# An antibody Fv against a RidA family protein

We start with an antibody Fv that sits on surface loops of its target, a RidA family protein from Actinomycetes. Every complex we look at is a computed model, and every outcome is a prediction drawn from such models, with nothing measured.

The target: MTAEITRVNPPQLHTTPGYHHITVVETGRTAYLAGQCPLDPAGELVGPGDLDAQIDQVAANALVALNAVGAGPEHVVRSVIYVVSDDVPVLGSAWRRLTSSAVGPAFTTASTLLGVARLGFSGQLVELDLTAALPH

The starting design: VH: QVQLQQSGPRLVRPSQTLSLTCAISGDSVSNSAMVWNWIRQSPSRGLEWLGYTYYNNEFRNDYAVSVKSRITVNPDTSRNQFTLQLNSVTPEDTALYYCARRDKFTQDEYWGQGTLVTVSS VL: QSALTQPASVSGSPGQSITISCTGTSSDVKLMNYISWYQQHPDKAPKVLLYYVNERASGVSSRFSGSKSGNTASLTISGLQAEDQADYHCSSRNKNKERVFGGGTKLTVL

Structure prediction before any mutation:
């Protein structure tokens, strides 16, 4: 049985580029993922200086993490995207690449996109913070 | 502060096994934030990465293709050290051998002072 | 043969800036994004200065900076000092993700 997930865009708020202002989840099991980083299993950064390669790696890592608890991107109910940049076009490019990827459904719910000065791993340019409502 | 103390023989005969030890103080070989490397340096080959070990639920290893059939890196948590074994050595294995710790998060490295190993009859 | 080519030597005078190049042979130029630079004084172990092209290791002076263009990376030392006289090695990854080193460059401070 899939968890009940309701997406709401009140008409008094702006039209969104694919996310929803509010995501409501019925009582059930919730998975809180650690921030997904663009590291391989040995802990090596994939794609130093290459934001697109890092985006692709965090998307792949997010799928691995979701699958480990029997979830998929469609079960994500909250997402935060961190990008190391102060350039709005770069943030937009990261959004488009993520929403067009295999994890794209994760960004149809409550989402936040941030430009940040630095992330925790050396050379890291992107991080995903995801929360999922688990299927039964 | 981390210290890496290297030990082992300085002379090894061809066809024998080279065995070196890197003893760790101020950190743990099982610290999952770190990667524990062996690197060697010779006039003819320069710096060569040989292999590493690291802990992620268990110890894991990776080795350079050029030595993969002859090399073993062995972590030892009880003695807080890691060893290099290189089998079937030849004079081309003559080099200054270093152990080094790399921090996975910051990429900072700490190198031992090196052990010169001569392979000759 | 090293997959990373460095000049055998460079020289400079105190206070000047110098640049040391490191050129890869791989068709995948993004491997150069893994470039690290090491300083090695005589009879000492190498010390990492930079990684990922231009990230400085802890405690390394801002006089050391890096860049890359295509398949060539560069280490620049500004405000050259006598203690900068050393061997400098670049390092990257090969297609098997193994760490590889250049042949080294001897910097002489005149």
């Amino acid at each position: 049985m899939t968890a009940e997930i309701t997406r709401v865009n009140p008409p008094q708020l702006h039209t969104t580029p694919g996310y929803h202002h509010i995501t409501v989840v019925e009582t059930g099991r919730t998975a809180y993922l650690a921030g997904q980083c663009p590291l391989d299993p040995a802990g090596e950064l994939v794609g130093p200086g290459d934001l697109d390669a890092q985006i692709d790696q965090v998307a792949a890592n997010a799928l691995v993490a979701l699958n480990a608890v029997g979830a998929g991107p469609e079960h994500v109910v909250r997402s935060v995207i961190y990008v190391v940049s102060d350039d709005v076009p770069v943030l937009g490019s990261a959004w488009r690449r993520l929403t067009s990827s295999a994890v794209g459904p994760a960004f149809t719910t409550a989402s936040t996109l941030l430009g940040v000065a630095r992330l925790g791993f050396s050379g890291q340019l992107v991080e995903l913070d995801l929360t999922a409502a688990l299927p039964h | 502060q981390v210290q890496l103390q290297q030990s082992g023989p300085r002379l090894v005969r061809p066809s024998q096994t080279l065995s070196l030890t890197c003893a760790i103080s101020g950190d743990s070989v099982s610290n999952s934030a770190m990667v524990w490397n062996w690197i060697r340096q010779s006039p003819s080959r320069g710096l060569e990465w040989l292999g590493y070990t690291y802990y992620n639920n268990e110890f894991r290893n990776d080795y350079a293709v050029s030595v993969k059939s002859r090399i073993t890196v062995n972590p030892d948590t009880s003695r807080n050290q890691f060893t290099l074994q290189l089998n079937s050595v030849t004079p081309e294995d003559t080099a200054l051998y270093y152990c080094a710790r790399r921090d996975k998060f910051t990429q900072d490295e700490y190198w031992g002072q090196g052990t010169l190993v001569t392979v000759s009859s | 043969q090293s997959a990373l080519t460095q000049p055998a030597s460079v020289s400079g005078s105190p206070g000047q800036s110098i640049t040391i190049s490191c050129t890869g042979t791989s068709s995948d130029v993004k491997l150069m994004n893994y470039i690290s630079w090491y300083q090695q004084h005589p009879d000492k172990a190498p010390k990492v200065l930079l990684y990922y092209v231009n990230e400085r290791a802890s405690g390394v002076s801002s006089r050391f900076s890096g860049s890359k263009s295509g398949n060539t990376a560069s280490l620049t030392i500004s405000g050259l000092q006598a203690e900068d006289q050393a061997d400098y090695h670049c390092s990257s990854r090969n297609k098997n993700k193994e760490r590889v080193f250049g042949g080294g460059t001897k910097l002489t401070v005149l």

Numbering runs sequentially along each chain. Antibody residues carry the label VH or VL, and unlabelled residues belong to the target.

The Fv mainly engages two loops. On one, VH Tyr54 rests against Ala42, VH Arg102 and VL Arg93 form salt bridges with Glu44, and VL Asn33, VL Tyr34 and VL Tyr52 gather around Pro48. On the other, VH Phe105 lies against Phe121 and, like VL Tyr51, hydrogen-bonds to Ser122. Further salt bridges join VL Lys30 to Asp50 and VL Glu55 to Arg118.

Each round starts from the best design so far, which we call the parent sequence.

## Round 1: VH F105K, VL Y34N and VL Y52D

With VH F105K, VL Y34N and VL Y52D together, the design ranks lower than the parent sequence. The original aromatic residues cover Leu45, Pro48, Phe121 and Ser122. Their polar or charged replacements probably suit this largely nonpolar surface less well, but the variant has no reliable pose, and we cannot separate the effects.

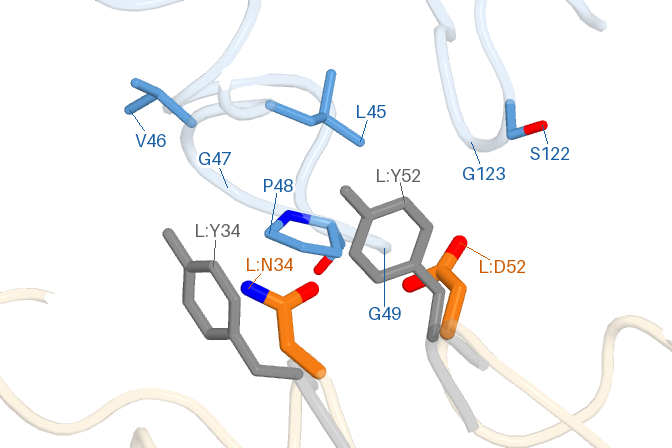
VL Y52D and VL Y34N are laid onto the earlier pose near Leu45, Pro48 and Ser122, with old side chains gray, new ones orange and target residues blue. The close-ups each come from a single predicted structure, whose polar contacts are dashed; a bond that most other predictions lack is treated as absent in the text.

## Round 2: VL Y34L

VL Y34L alone is predicted to bind worse, so we keep the parent sequence. This CDR-L1 tyrosine leans on Pro48 and hydrogen-bonds to the Leu45 backbone. Leucine is hydrophobic but has neither ring nor hydroxyl. That may explain the loss, although its modelled position is too uncertain to show contacts.

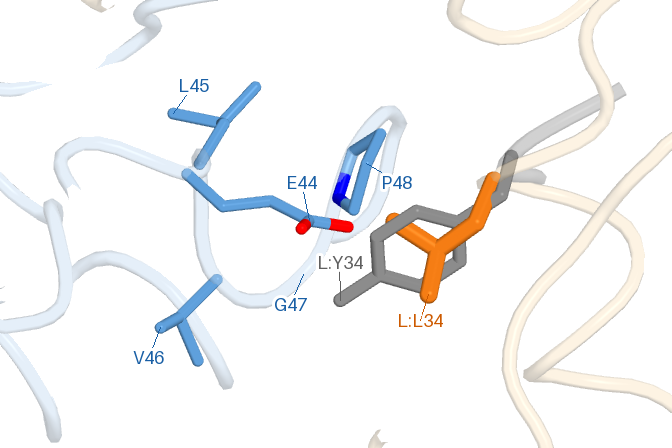
VL Y34L is shown beside the target loop from Glu44 to Pro48.

## Round 3: VL N33S and VL Y52F

Predicted affinity is higher with VL N33S and VL Y52F, and both enter the parent sequence. In CDR-L1, serine preserves asparagine's packing and its hydrogen bond to the Pro48 backbone. In CDR-L2, phenylalanine still covers Leu45, Pro48 and Ser122, and also reaches Gly123.

The interface shifts elsewhere too. VH Lys104 gains a hydrogen bond to the Ala42 backbone, and VL Lys97 gains a salt bridge with Asp40. Meanwhile, VL Lys30 stops packing against Asp50, and VL Tyr34 loses its bond to Leu45. The smaller side chains may let the Fv settle differently, but neither earns the credit alone.

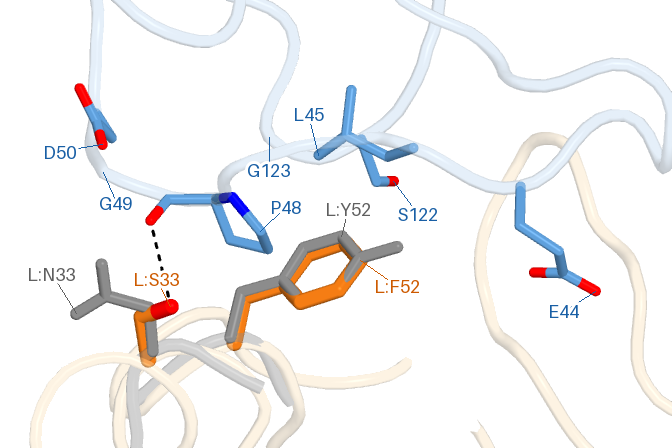
VL Y52F and VL N33S appear with Leu45, Pro48, Ser122 and Gly123.

## Round 4: VL Y34V

The substitution VL Y34V ranks far lower and is dropped. In the current parent sequence, the tyrosine lies against Pro48 and bonds to the backbone of Gly47. Valine is short and its side chain cannot hydrogen-bond, so it plausibly fills neither role. There is no dependable pose in which to check this.

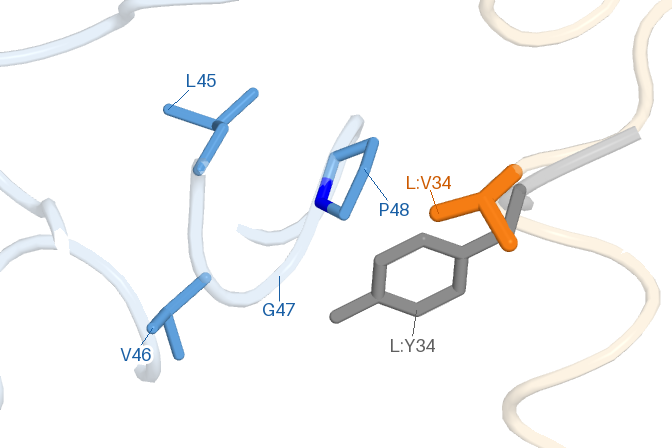
VL Y34V is overlaid on the earlier pose beside Gly47 and Pro48.

## Round 5: VH F105T

With VH F105T, the Fv is predicted to bind more tightly, and we carry the threonine forward. This CDR-H3 position still touches Phe121 and still hydrogen-bonds to Ser122 through its own backbone, which requires no aromatic ring. The unchanged contacts suggest why a small residue is tolerated, but they do not explain the gain.

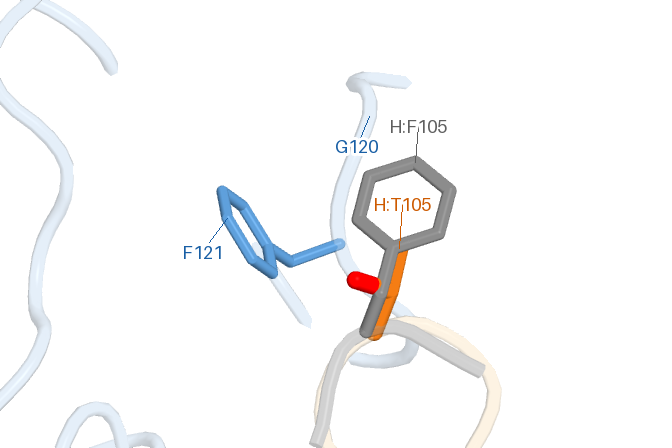
VH F105T is shown next to Gly120 and Phe121.

## Round 6: VH N56M

VH N56M leaves the ranking about the same, and the parent sequence stands. In CDR-H2, asparagine only grazes Pro41, whereas the longer, nonpolar methionine settles against it. A fuller contact does not automatically raise predicted affinity.

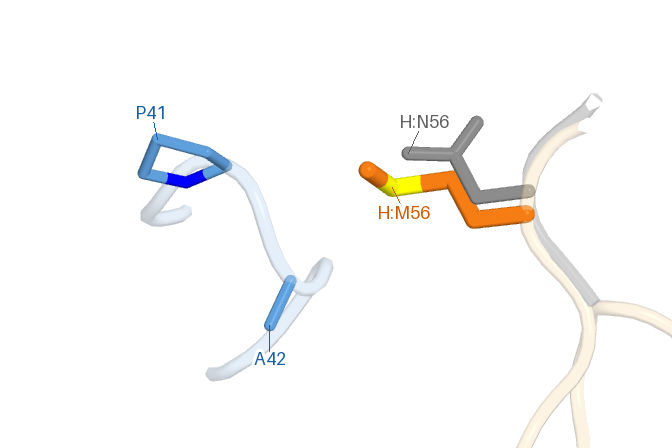
VH N56M appears beside Pro41 and Ala42.

## Round 7: VH Y54M and VL F52Q

Pairing VH Y54M with VL F52Q gives a design far inferior by the score, so neither is kept. The pair removes one ring from Ala42 and another from the patch of Leu45, Pro48, Ser122 and Gly123. Polar glutamine seems a poor partner for leucine and proline, but with two substitutions and no trustworthy pose, that remains an inference.

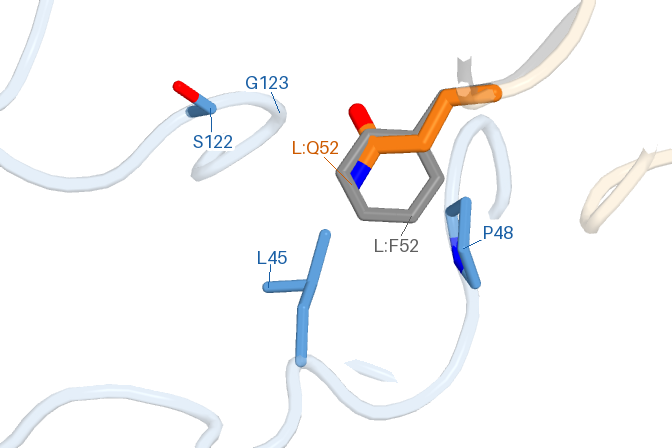
VL F52Q is shown among Leu45, Pro48, Ser122 and Gly123.

## Round 8: VH K104M and VL K97R

Predicted affinity is far lower with VH K104M and VL K97R, and both lysines stay. In the parent sequence, VH Lys104 bonds to the Ala42 backbone and lies along Gly43 and Glu44, while VL Lys97 in CDR-L3 pairs with Asp40. Methionine removes a positive charge beside an acidic loop, and arginine keeps its charge but changes shape. Either could matter, and the variant cannot be placed with confidence.

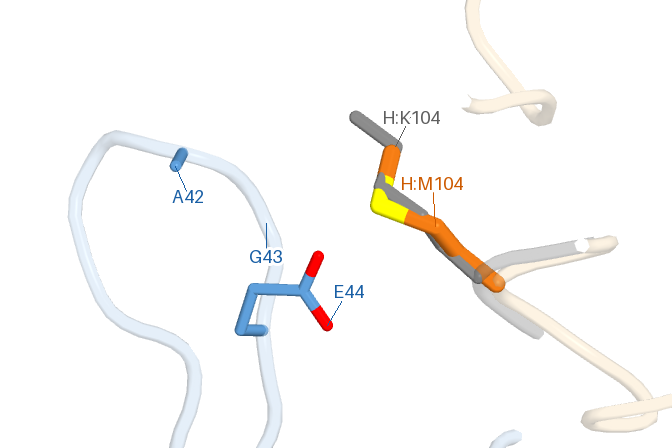
VH K104M is superimposed on the earlier pose near Ala42, Gly43 and Glu44.

## Round 9: VH Y54I, VH N56M and VL E55M

The combination of VH Y54I, VH N56M and VL E55M ranks higher and becomes the parent sequence. VH Ile54 only brushes Ala42, where the tyrosine made fuller contact, and VH Met56 now packs against that alanine. In CDR-L2, VL Met55 trades the salt bridge with Arg118 for contact with Gly123.

Recall that VH N56M alone is neutral. The smaller neighbour may give it access to Ala42, or the benefit may come from the other substitutions themselves.

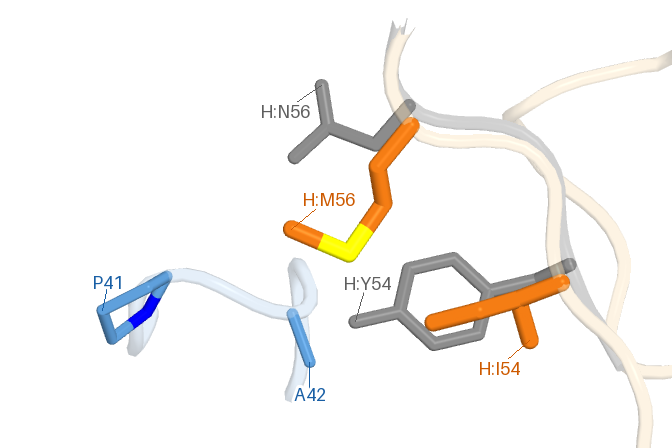
VH N56M and VH Y54I are shown with Pro41 and Ala42.

## Round 10: VH I54Y, VH T105F and VL F52Y

With the reversions VH I54Y, VH T105F and VL F52Y, the design is predicted to bind far more weakly, and we set it aside. Locally, each residue adds contact: VH Tyr54 with Ala42, VH Phe105 with Gly120, and VL Tyr52 with Ser122. However, VH Met56 leaves Ala42, and VH Lys104 no longer lies against Gly43 and Glu44. The extra bulk may disturb the fit along that loop.

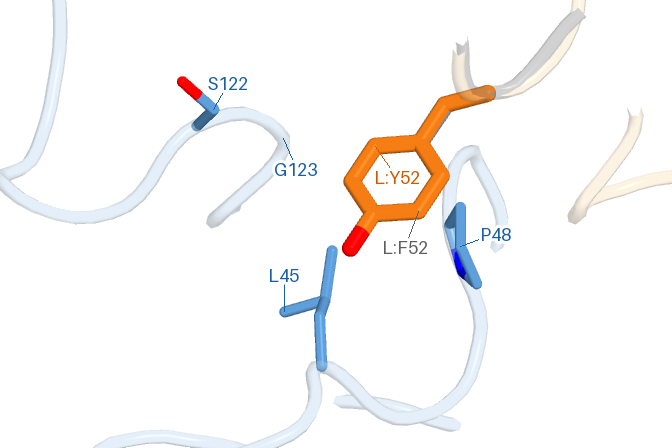
VL F52Y appears with Leu45, Pro48, Ser122 and Gly123.

## Round 11: VH T105F and VL F52Y

Making only VH T105F and VL F52Y also ranks far below the parent sequence, so a large drop does not require VH Tyr54. VH Phe105 keeps the threonine's contacts, and VL Tyr52 adds Ser122 to Leu45 and Pro48. Yet VH Lys104 loses its bond to Ala42 and its packing against Glu44. Again, the cost appears to fall away from the substituted sites.

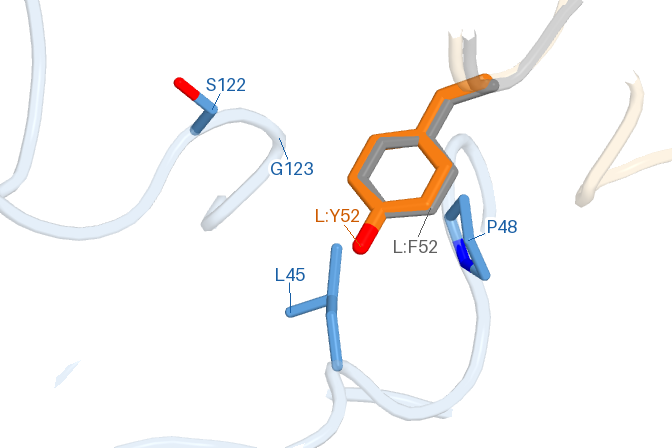
VL F52Y is seen against Leu45, Pro48, Ser122 and Gly123.

## Round 12: VL Y34P

VL Y34P is predicted to bind far worse, and the tyrosine stays. Proline has no hydroxyl to offer the Gly47 backbone and no aromatic face for Pro48, and it may also distort CDR-L1. We are reasoning from chemistry here, since the model finds no convincing pose.

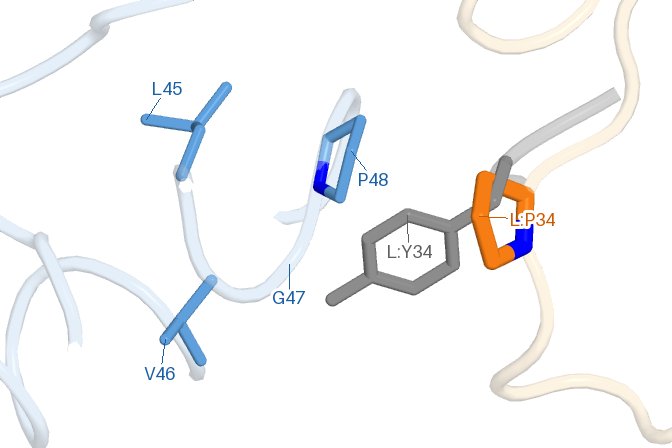
VL Y34P is placed on the earlier pose alongside Leu45 through Pro48.

## Round 13: VH K104M and VL F52M

Together, VH K104M and VL F52M are far inferior by the score and are discarded. VH Met104 still lies along Gly43 and Glu44, but lacks the charge and the hydrogen bond to Ala42. VL Met52 retains Leu45 and Pro48 and adds Ser122, with a flexible chain replacing a flat ring. Touching the same residues seems insufficient, although we cannot say which substitution costs more.

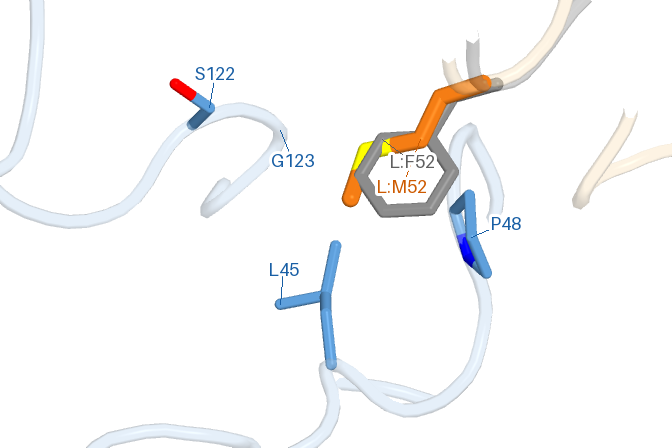
VL F52M is shown near Leu45, Pro48, Ser122 and Gly123.

## Round 14: VH M56N, VL F52Y and VL K97R

VH M56N, VL F52Y and VL K97R jointly lower predicted affinity, leaving the parent sequence in place. VH Asn56 gives up Ala42 and merely skims Pro41. VL Tyr52 adds Ser122 and Gly123, and VL Arg97 maintains the salt bridge with Asp40. VH Lys104 again loses its packing against Glu44, so a looser fit on that loop is a plausible cause.

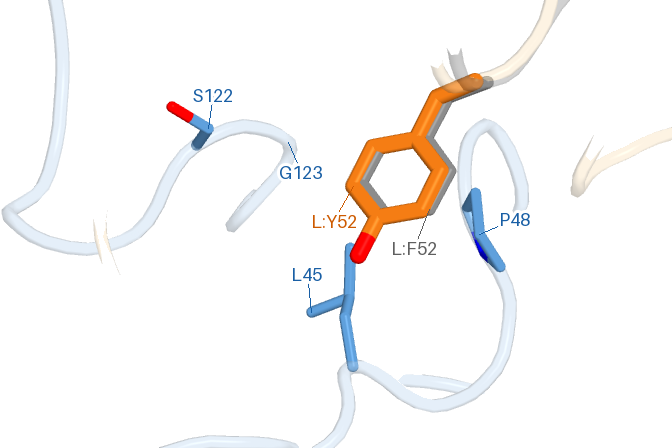
VL F52Y is drawn beside Leu45, Pro48, Ser122 and Gly123.

## What this target wants from a binder

The best design comes from round 9. It carries VH Y54I, N56M and F105T with VL N33S, Y52F and E55M. It ranks far higher than the start, and its interface is predicted with moderate confidence.

Its sequence: VH: QVQLQQSGPRLVRPSQTLSLTCAISGDSVSNSAMVWNWIRQSPSRGLEWLGYTIYMNEFRNDYAVSVKSRITVNPDTSRNQFTLQLNSVTPEDTALYYCARRDKTTQDEYWGQGTLVTVSS VL: QSALTQPASVSGSPGQSITISCTGTSSDVKLMSYISWYQQHPDKAPKVLLYFVNMRASGVSSRFSGSKSGNTASLTISGLQAEDQADYHCSSRNKNKERVFGGGTKLTVL

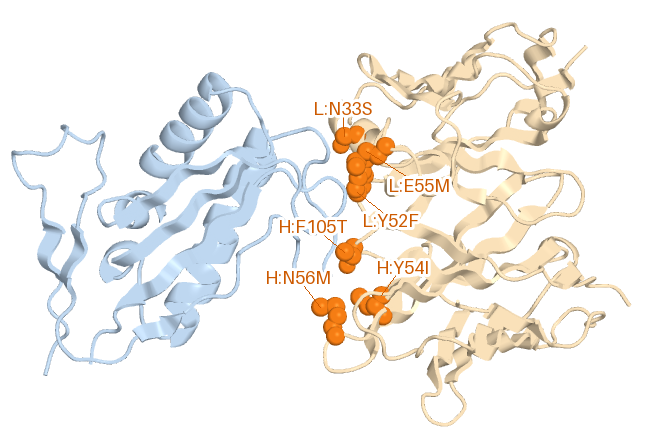
The whole final complex shows the target in pale blue, the binder in pale orange and the side chains that differ from the start as orange spheres.

Along the acidic stretch from Asp40 to Glu44, the predictions favor positive side chains: VL Lys97 at Asp40, VH Arg102 at Glu44, and VH Lys104 reaching the Ala42 backbone. Around Leu45 and Pro48, they favor aromatic rings, VL Tyr34 and VL Phe52, with the small VL Ser33 alongside. At Phe121 and Ser122, they prefer the compact VH Thr105 to phenylalanine. Its backbone bonds to Ser122, as do the VH Thr106 backbone and the framework residue VL Tyr51. Nonpolar VH Met56 at Ala42 and VL Met55 at Gly123 are favored as a set with VH Ile54.

The clearest thing to avoid is replacing VL Tyr34, where leucine, valine and proline each rank lower on their own. The predictions also disfavor methionine at VH 104, arginine at VL 97 and the tested departures from VL Phe52, though only combined substitutions support those warnings. Be wary, too, of added bulk that gains a local contact while VH Lys104 loses its modelled hold on the acidic loop.